# Editing a helical minibinder against DNA polymerase III subunit chi

An exposed aromatic patch flanked by charged side chains and loop backbone poses a mixed chemical problem: a binder must cover nonpolar surface while compensating the polar groups that it shields from water. The site examined here, on the chi subunit of gammaproteobacterial DNA polymerase III, was of this kind.

Target sequence: MTRVDFYLLPGQDPHTRRAYACRIAEKAYRTGHKVFILAADDTEAKILDDLLWTFRQGSFIPHILAENYPNDPMVPIVIGTSEAPESFDELLINLNPNPPENWQQIHRIAEVINEVPEIRQAGRKKYRIYQEQEAELHTHKIES

Starting 92-residue minibinder: SEIEMYLEQAKQVYIEFFQAAAAYRQNAEGDEEIEALVQEAAATMQEFGETFQALAAEYTEELVERFLELRAKLVELIDQIREKVEEYIASQ

All structures and outcomes were computed predictions, and none was measured in a laboratory. Each mutant was made from, and compared with, the best design so far, called the baseline.

## A22M+F52W

Binder Ala22, in helix 1, lay against target Pro70 and Asp72, and binder Phe52, in helix 2, against target Trp53. The mutant ranked far lower and could not be placed reliably on the target. Either larger side chain may have crowded a close fit.

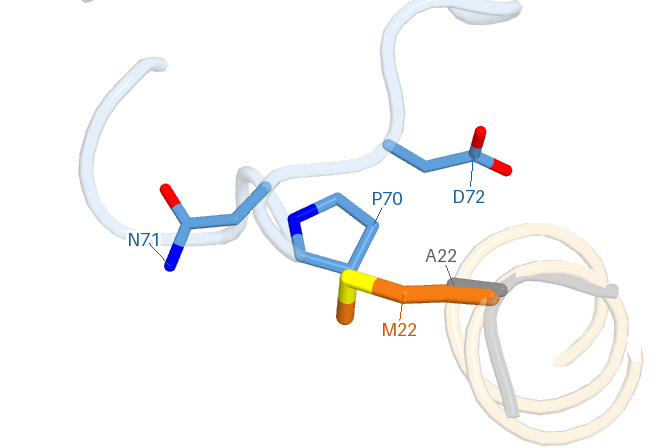
A22M overlaid on the baseline pose, with the old side chain gray, the new one orange, and target Pro70, Asn71 and Asp72 blue. Here and below, any dashes link polar atoms that lie close in one sampled model; a bond that most other predictions lack is treated as absent in the text.

## K11L+Q46F

In helix 1, binder Lys11 formed salt bridges with target Asp49 and Asp50, rested on Trp53 and lay near the like-charged Lys46. Binder Gln46, in helix 2, grazed target Phe60. This pair ranked far lower, with no dependable binding pose. Leucine may have left the target's carboxylates without a polar partner, although Q46F could also have been responsible.

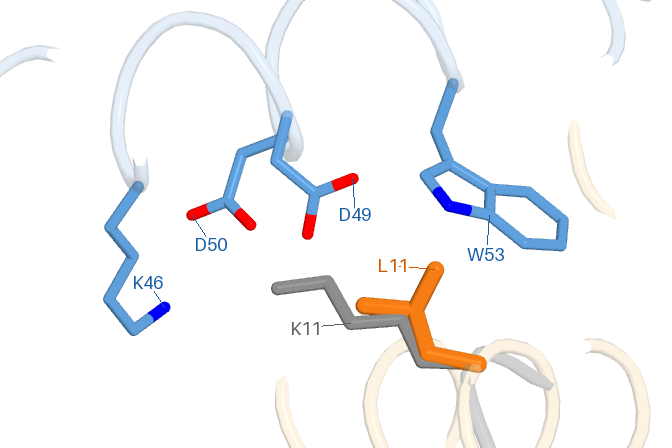
K11L on the baseline pose, beside target Lys46, Asp49, Asp50 and Trp53.

## K11L+A22S+E50Q

Binder Lys11 paired with the target's aspartates, binder Ala22 met target Pro70 and Asp72, and binder Glu50, in helix 2, leaned on target Gly58. The mutant ranked far below the baseline, and its placement was uncertain. K11L again came under suspicion, but was not isolated.

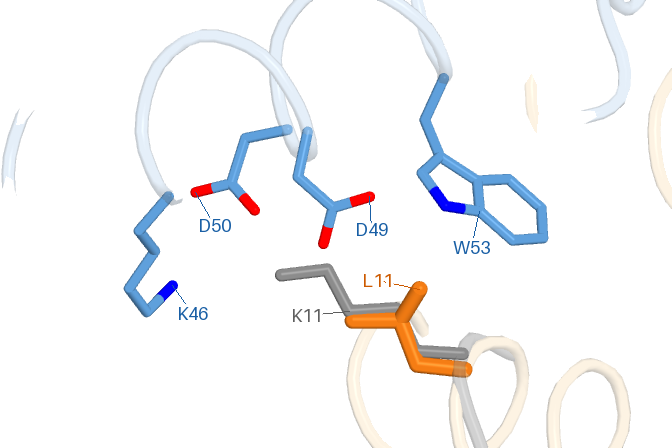
Target Lys46, Asp49, Asp50 and Trp53 around K11L, overlaid on the baseline pose.

## G49L+Q53V

In helix 2, binder Gly49 lightly touched target Trp53 and Phe60, while binder Gln53 hydrogen-bonded to the backbone of target Trp53, Arg56 and Gly58. A far lower rank followed, without a trustworthy pose. Valine cannot make side-chain hydrogen bonds, and leucine may not have fitted where glycine had.

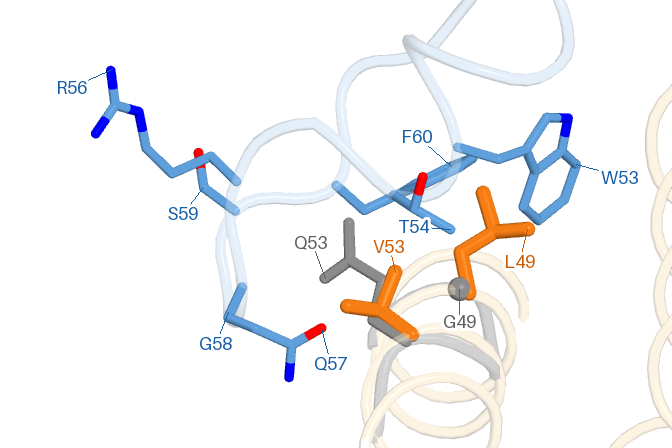
G49L+Q53V on the baseline pose, near target Trp53, Arg56, Gly58 and Phe60.

## K11D+Y14F+A56L

Binder Lys11 bridged target Asp49 and Asp50. One turn along, binder Tyr14 contacted target Trp53, Phe60, Pro62 and His63 and hydrogen-bonded to the His63 backbone. Binder Ala56, in helix 2, brushed target Thr54. The mutant ranked about level with the baseline and was not kept.

Binder Asp11 paired with target Lys46 and hydrogen-bonded to Trp53, but sat near the target's aspartates. Binder Phe14 retained only target Trp53 and Phe60, while binder Leu56 reached target Trp53. Gains and losses may have cancelled, with the mixed charges opposite position 11 accommodating either sign.

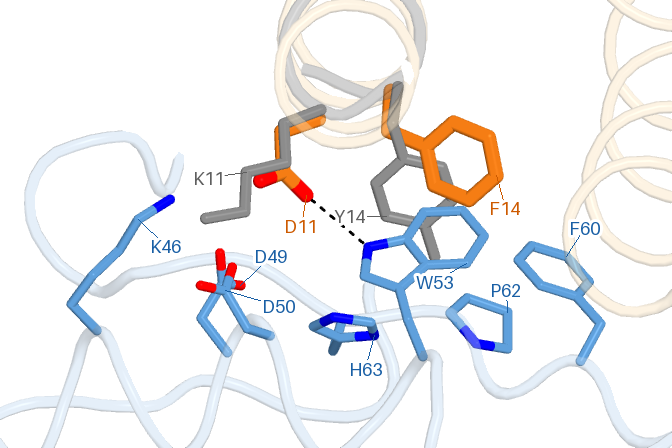
K11D+Y14F with target Lys46, Asp49, Asp50, Trp53, Phe60 and His63.

## E8Q+A10W+K11I

In helix 1, binder Glu8 formed a salt bridge with target Lys46, binder Ala10 sat against target Trp53, and binder Lys11 engaged the target's aspartates. The combination ranked far lower and yielded no reliable complex. Lost charge pairing and crowding by the new tryptophan were both plausible causes.

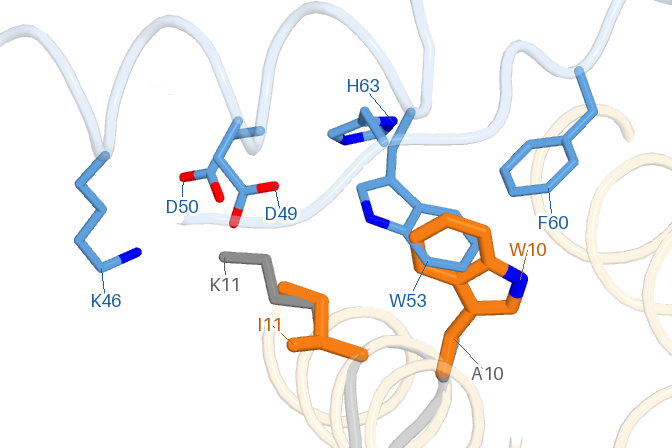
A10W+K11I on the baseline pose, facing target Lys46, Asp49, Asp50 and Trp53.

## A21P+A22E

Binder Ala21 only skimmed target Asp72, whereas binder Ala22 rested against target Pro70 and Asp72. This mutant ranked far lower, its position unresolved. Proline, which lacks a backbone amide hydrogen, may have disturbed helix 1, and glutamate may have been repelled by target Asp72.

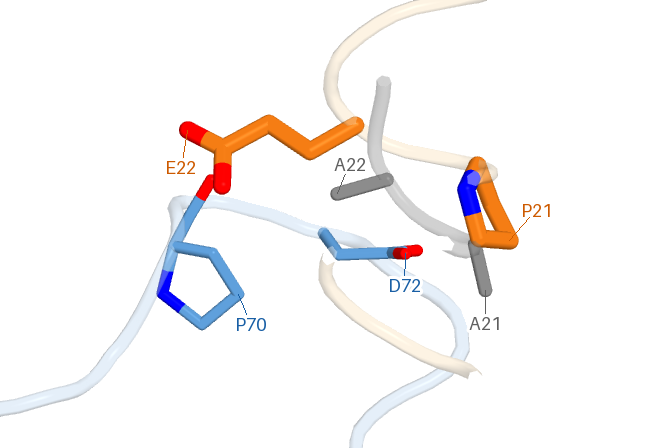
A21P+A22E beside target Pro70 and Asp72.

## A10V+R25M+E50R

Binder Ala10 and Glu50 touched target Trp53 and Gly58, respectively. Binder Arg25, in helix 1, formed a salt bridge with target Asp72 and lay along Met74. The mutant ranked far lower and could not be positioned with confidence. Losing that bridge, adding bulk at position 10 or reversing the charge at 50 could each have contributed.

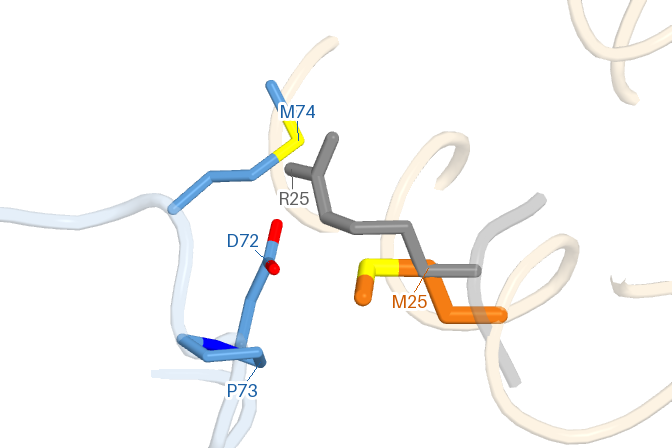
R25M with target Asp72, Pro73 and Met74.

## K73Q+V75Y

The binder's Lys73 and Val75, in helix 3, had no consistent contact with the target. The mutant ranked higher and became the baseline. Neither new residue engaged the target, so direct contacts did not explain the gain.

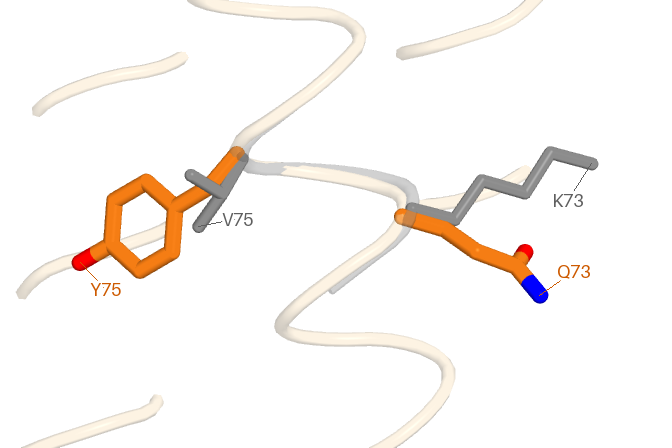
K73Q+V75Y, with no target residue near enough to be drawn.

## A22I+A56G

Binder Ala22 abutted target Pro70 and Asp72, and binder Ala56 just reached target Thr54. These edits ranked far lower and left no convincing pose. Branched isoleucine may have been too large beside the target loop, while glycine may have loosened helix 2.

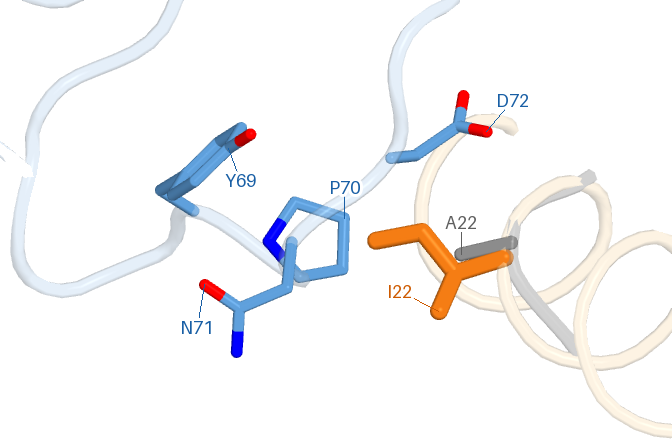
A22I on the baseline pose, next to target Tyr69, Pro70, Asn71 and Asp72.

## F17M+V38L+A54L

In this baseline, binder Phe17 of helix 1 contacted target Met74. In binder helix 2, Val38 made no lasting contact and Ala54 grazed target Gln57. The mutant ranked far lower. None of the new residues held a target contact, and binder Gln53 lost its backbone hydrogen bond to target Gln57, perhaps through a shift in helix packing.

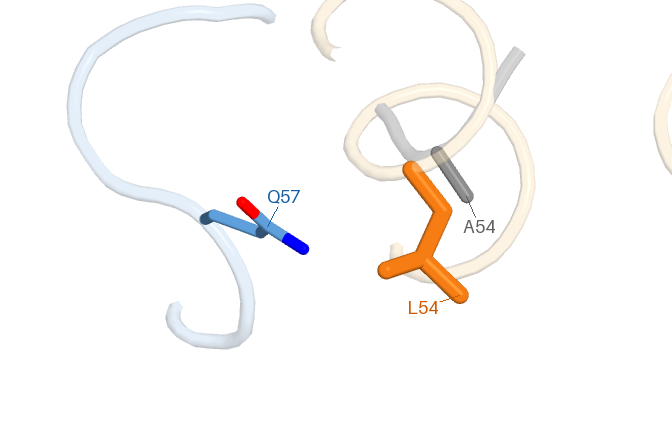
A54L near target Gln57.

## V38A+E50D

Binder Val38 lay outside the interface, and binder Glu50 rested on target Gly58. The result ranked lower. Binder Asp50 hydrogen-bonded to the backbone of target Phe60 and binder Phe18 reached target Pro76, but the backbone bond from binder Gln53 to target Gln57 again disappeared. The new contacts may have come at the expense of the fit along this loop.

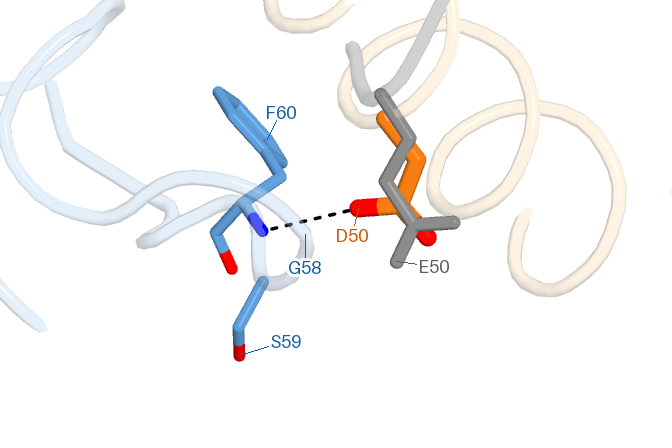
E50D with target Gly58, Ser59 and Phe60.

## Y14Q+S91E

Binder Tyr14 lay against target Trp53, Phe60 and Pro62, but in this baseline lacked its earlier bond to His63. Binder Ser91, in helix 3, had no stable target contact. The mutant ranked far higher, and both edits were carried forward.

Binder Gln14 kept contact with target Trp53 and hydrogen-bonded to the His63 backbone, while binder Glu91 stayed out of the interface. Binder Phe18, Arg25 and Met45 gained packing against target Pro76, Asp72 and Phe60, respectively. A slimmer polar residue at 14 may have let the helices settle closer, although its effect was not separated from that of S91E.

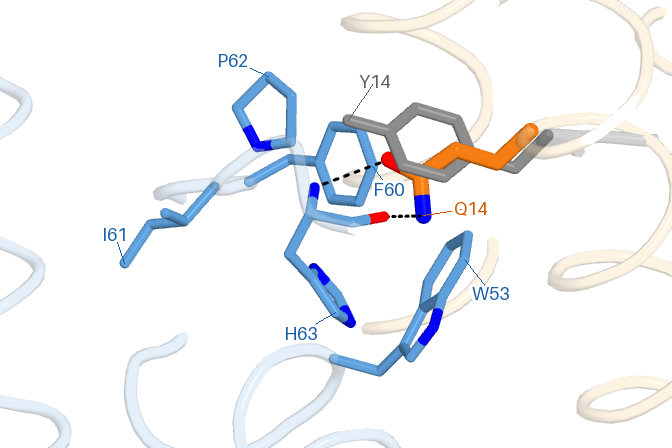
Y14Q among target Trp53, Phe60, Pro62 and His63.

## F17E+F18L+Y59N

Binder Phe18, in helix 1, covered target Pro62, Ile64, Val75 and Pro76. Binder Phe17 by now had no persistent target contact, nor did Tyr59 in a binder loop. Ranking higher, this mutant replaced the baseline.

Binder Leu18 kept target Ile64 and Val75, and the other edited positions remained unengaged. Binder Gln14 gained packing against target His63, while binder Gln19 reached target Pro70 and hydrogen-bonded to the Asn68 backbone. Helix 1 may have seated better, but no single edit could be credited.

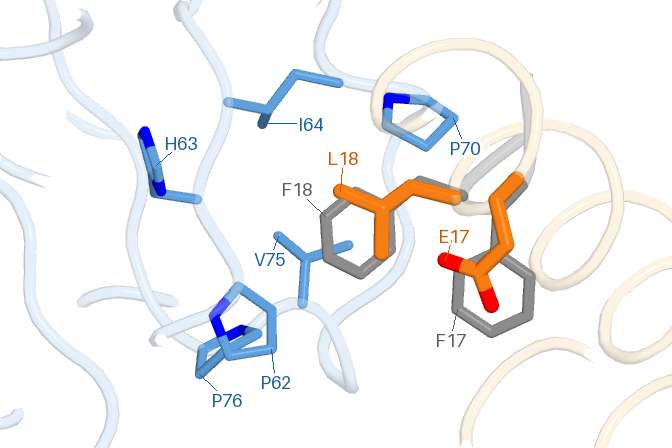
F17E+F18L with target Pro62, Ile64, Val75 and Pro76.

## Q14N+L18F

Binder Gln14 touched target Trp53, Phe60 and His63 and bonded to the His63 backbone, while binder Leu18 met target Ile64 and Val75. The rank was essentially unchanged, and the baseline stood. Binder Asn14 preserved the hydrogen bond and the contact with target Trp53. Binder Phe18 added target Pro62, His63 and Pro76, but binder Gln19 lost its contacts, suggesting an even trade.

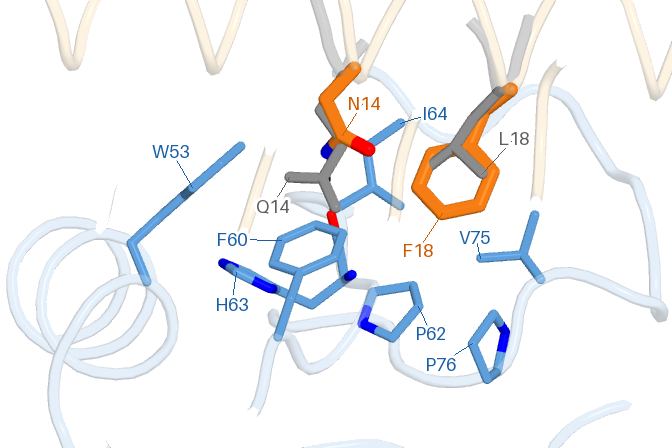
Q14N+L18F against target Trp53, Pro62, His63, Ile64 and Val75.

## M45W+Q53M

In helix 2, binder Met45 lay on target Trp53 and Phe60, and binder Gln53 hydrogen-bonded to the target backbone at Trp53 and along the loop from Arg56 to Ser59. The mutant ranked far lower. Binder Trp45 contacted target Phe60 and Pro62, while binder Met53 touched the loop without hydrogen bonds. Binder Gln46 also lost a bond to the target Phe60 backbone. Nonpolar packing probably could not replace this network, though tryptophan's bulk may have contributed.

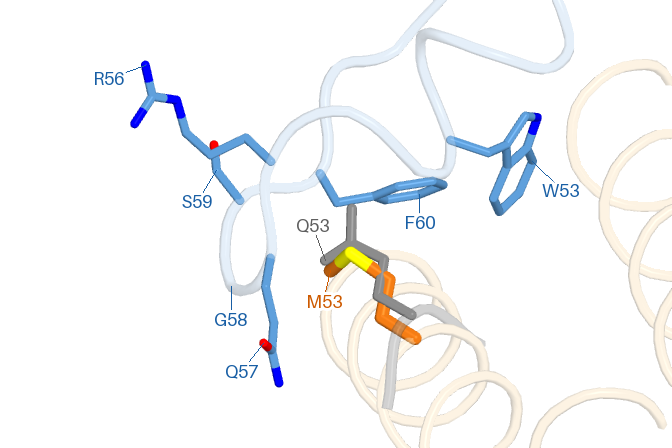
Q53M beside target Trp53 and Arg56 through Phe60.

## M5Q+L18F+Q19K

In helix 1, binder Met5 had no regular target contact, binder Leu18 touched target Ile64 and Val75, and binder Gln19 engaged target Pro70 and the Asn68 backbone. The mutant ranked on a par with the baseline and was set aside. Binder Phe18 again spread onto target Pro62, His63 and Pro76, whereas binder Lys19 scarcely reached the target. Broader packing may have offset the lost hydrogen bond.

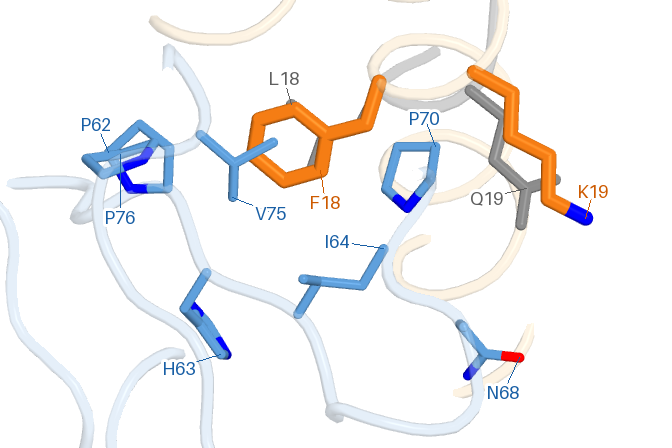
L18F+Q19K with target Pro62, Ile64, Asn68, Pro70 and Val75.

## R25Q+E50S

Binder Arg25 lay against target Asp72 and Met74, forming a salt bridge with the former, and binder Glu50 contacted target Gly58. The pair ranked lower. Binder Gln25 kept the packing without the bridge, binder Ser50 made only glancing contact, and binder Leu18 lost target Val75. Either the missing charge pair or the shortened side chain at 50 could have accounted for the decline.

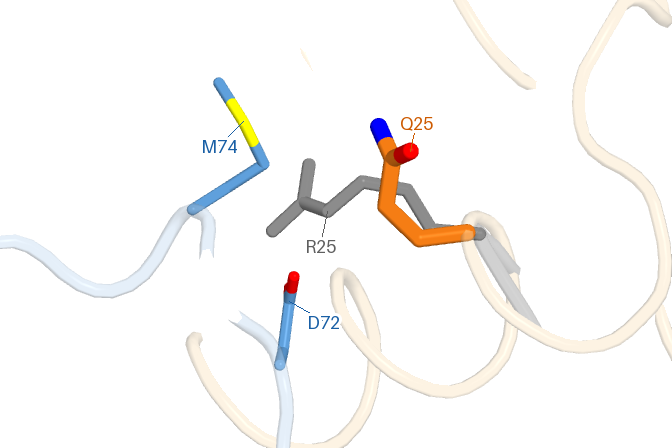
R25Q next to target Asp72 and Met74.

## Q14I+G49F

Binder Gln14 bonded to the target His63 backbone and touched target Trp53 and Phe60, the same rings that binder Gly49 grazed. The mutant ranked far lower, with no credible placement. Since a Phe14 mutant had tolerated losing that bond, crowding by branched isoleucine or by the new ring at 49 seemed a likelier cause than the lost bond alone.

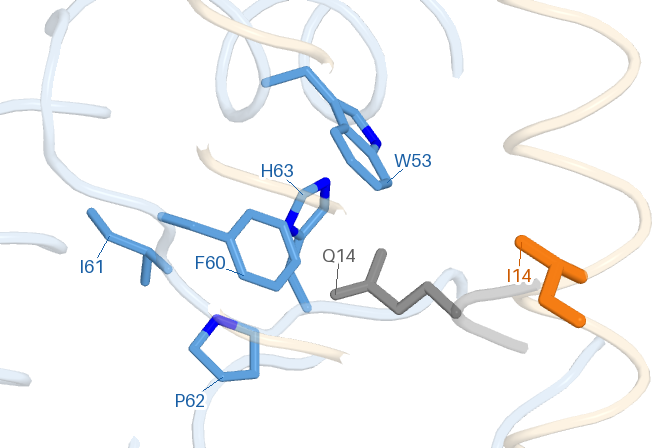
Q14I on the baseline pose, among target Trp53, Phe60, Pro62 and His63.

## The design carrying Y14Q+F17E+F18L+Y59N+K73Q+V75Y+S91E

Best overall sequence: SEIEMYLEQAKQVQIEELQAAAAYRQNAEGDEEIEALVQEAAATMQEFGETFQALAAENTEELVERFLELRAQLYELIDQIREKVEEYIAEQ

This design ranked far higher than the start, and its interface was predicted with confidence. Of its edited residues, only Gln14 and Leu18 consistently touched the target.

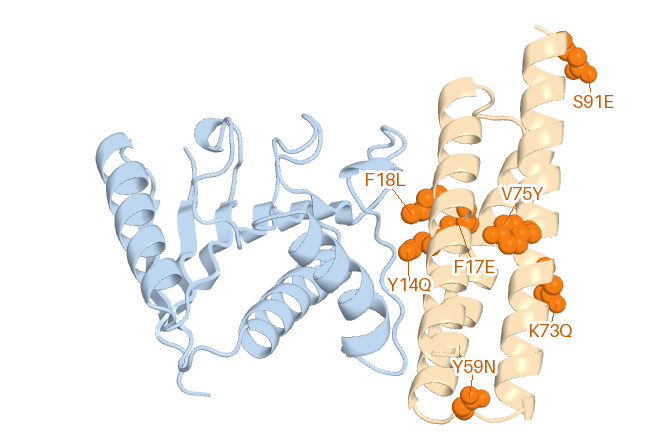
The whole final complex, with the target pale blue, the binder pale orange and side chains that differ from the start as orange spheres.

## What the predictions favored at this site

The predictions favored enclosing target Trp53 with binder Leu7, Ala10, Met45 and Phe52, and covering target Ile64 and Val75 with leucine or phenylalanine at binder position 18. Charge pairs flanked this packing: binder Glu8 with target Lys46, binder Lys11 with target Asp49 and Asp50, and binder Arg25 with target Asp72. Aspartate at 11 was tolerated in one combination.

Exposed target backbone was well served by amide side chains. Binder Gln53 held the loop around target Gly58, glutamine or asparagine at binder position 14 reached target His63, and binder Gln19, Gln26 and Gln46 made further bonds to the backbone.

Because edits always came in groups, the warnings remained inferences. The predictions favored keeping binder Ala10, Ala22 and Gly49 for their apparent close fit, and retaining Glu50. They disfavored mutants with aliphatic residues at 11, proline in helix 1, an uncharged residue at 25, or a nonpolar replacement for Gln53.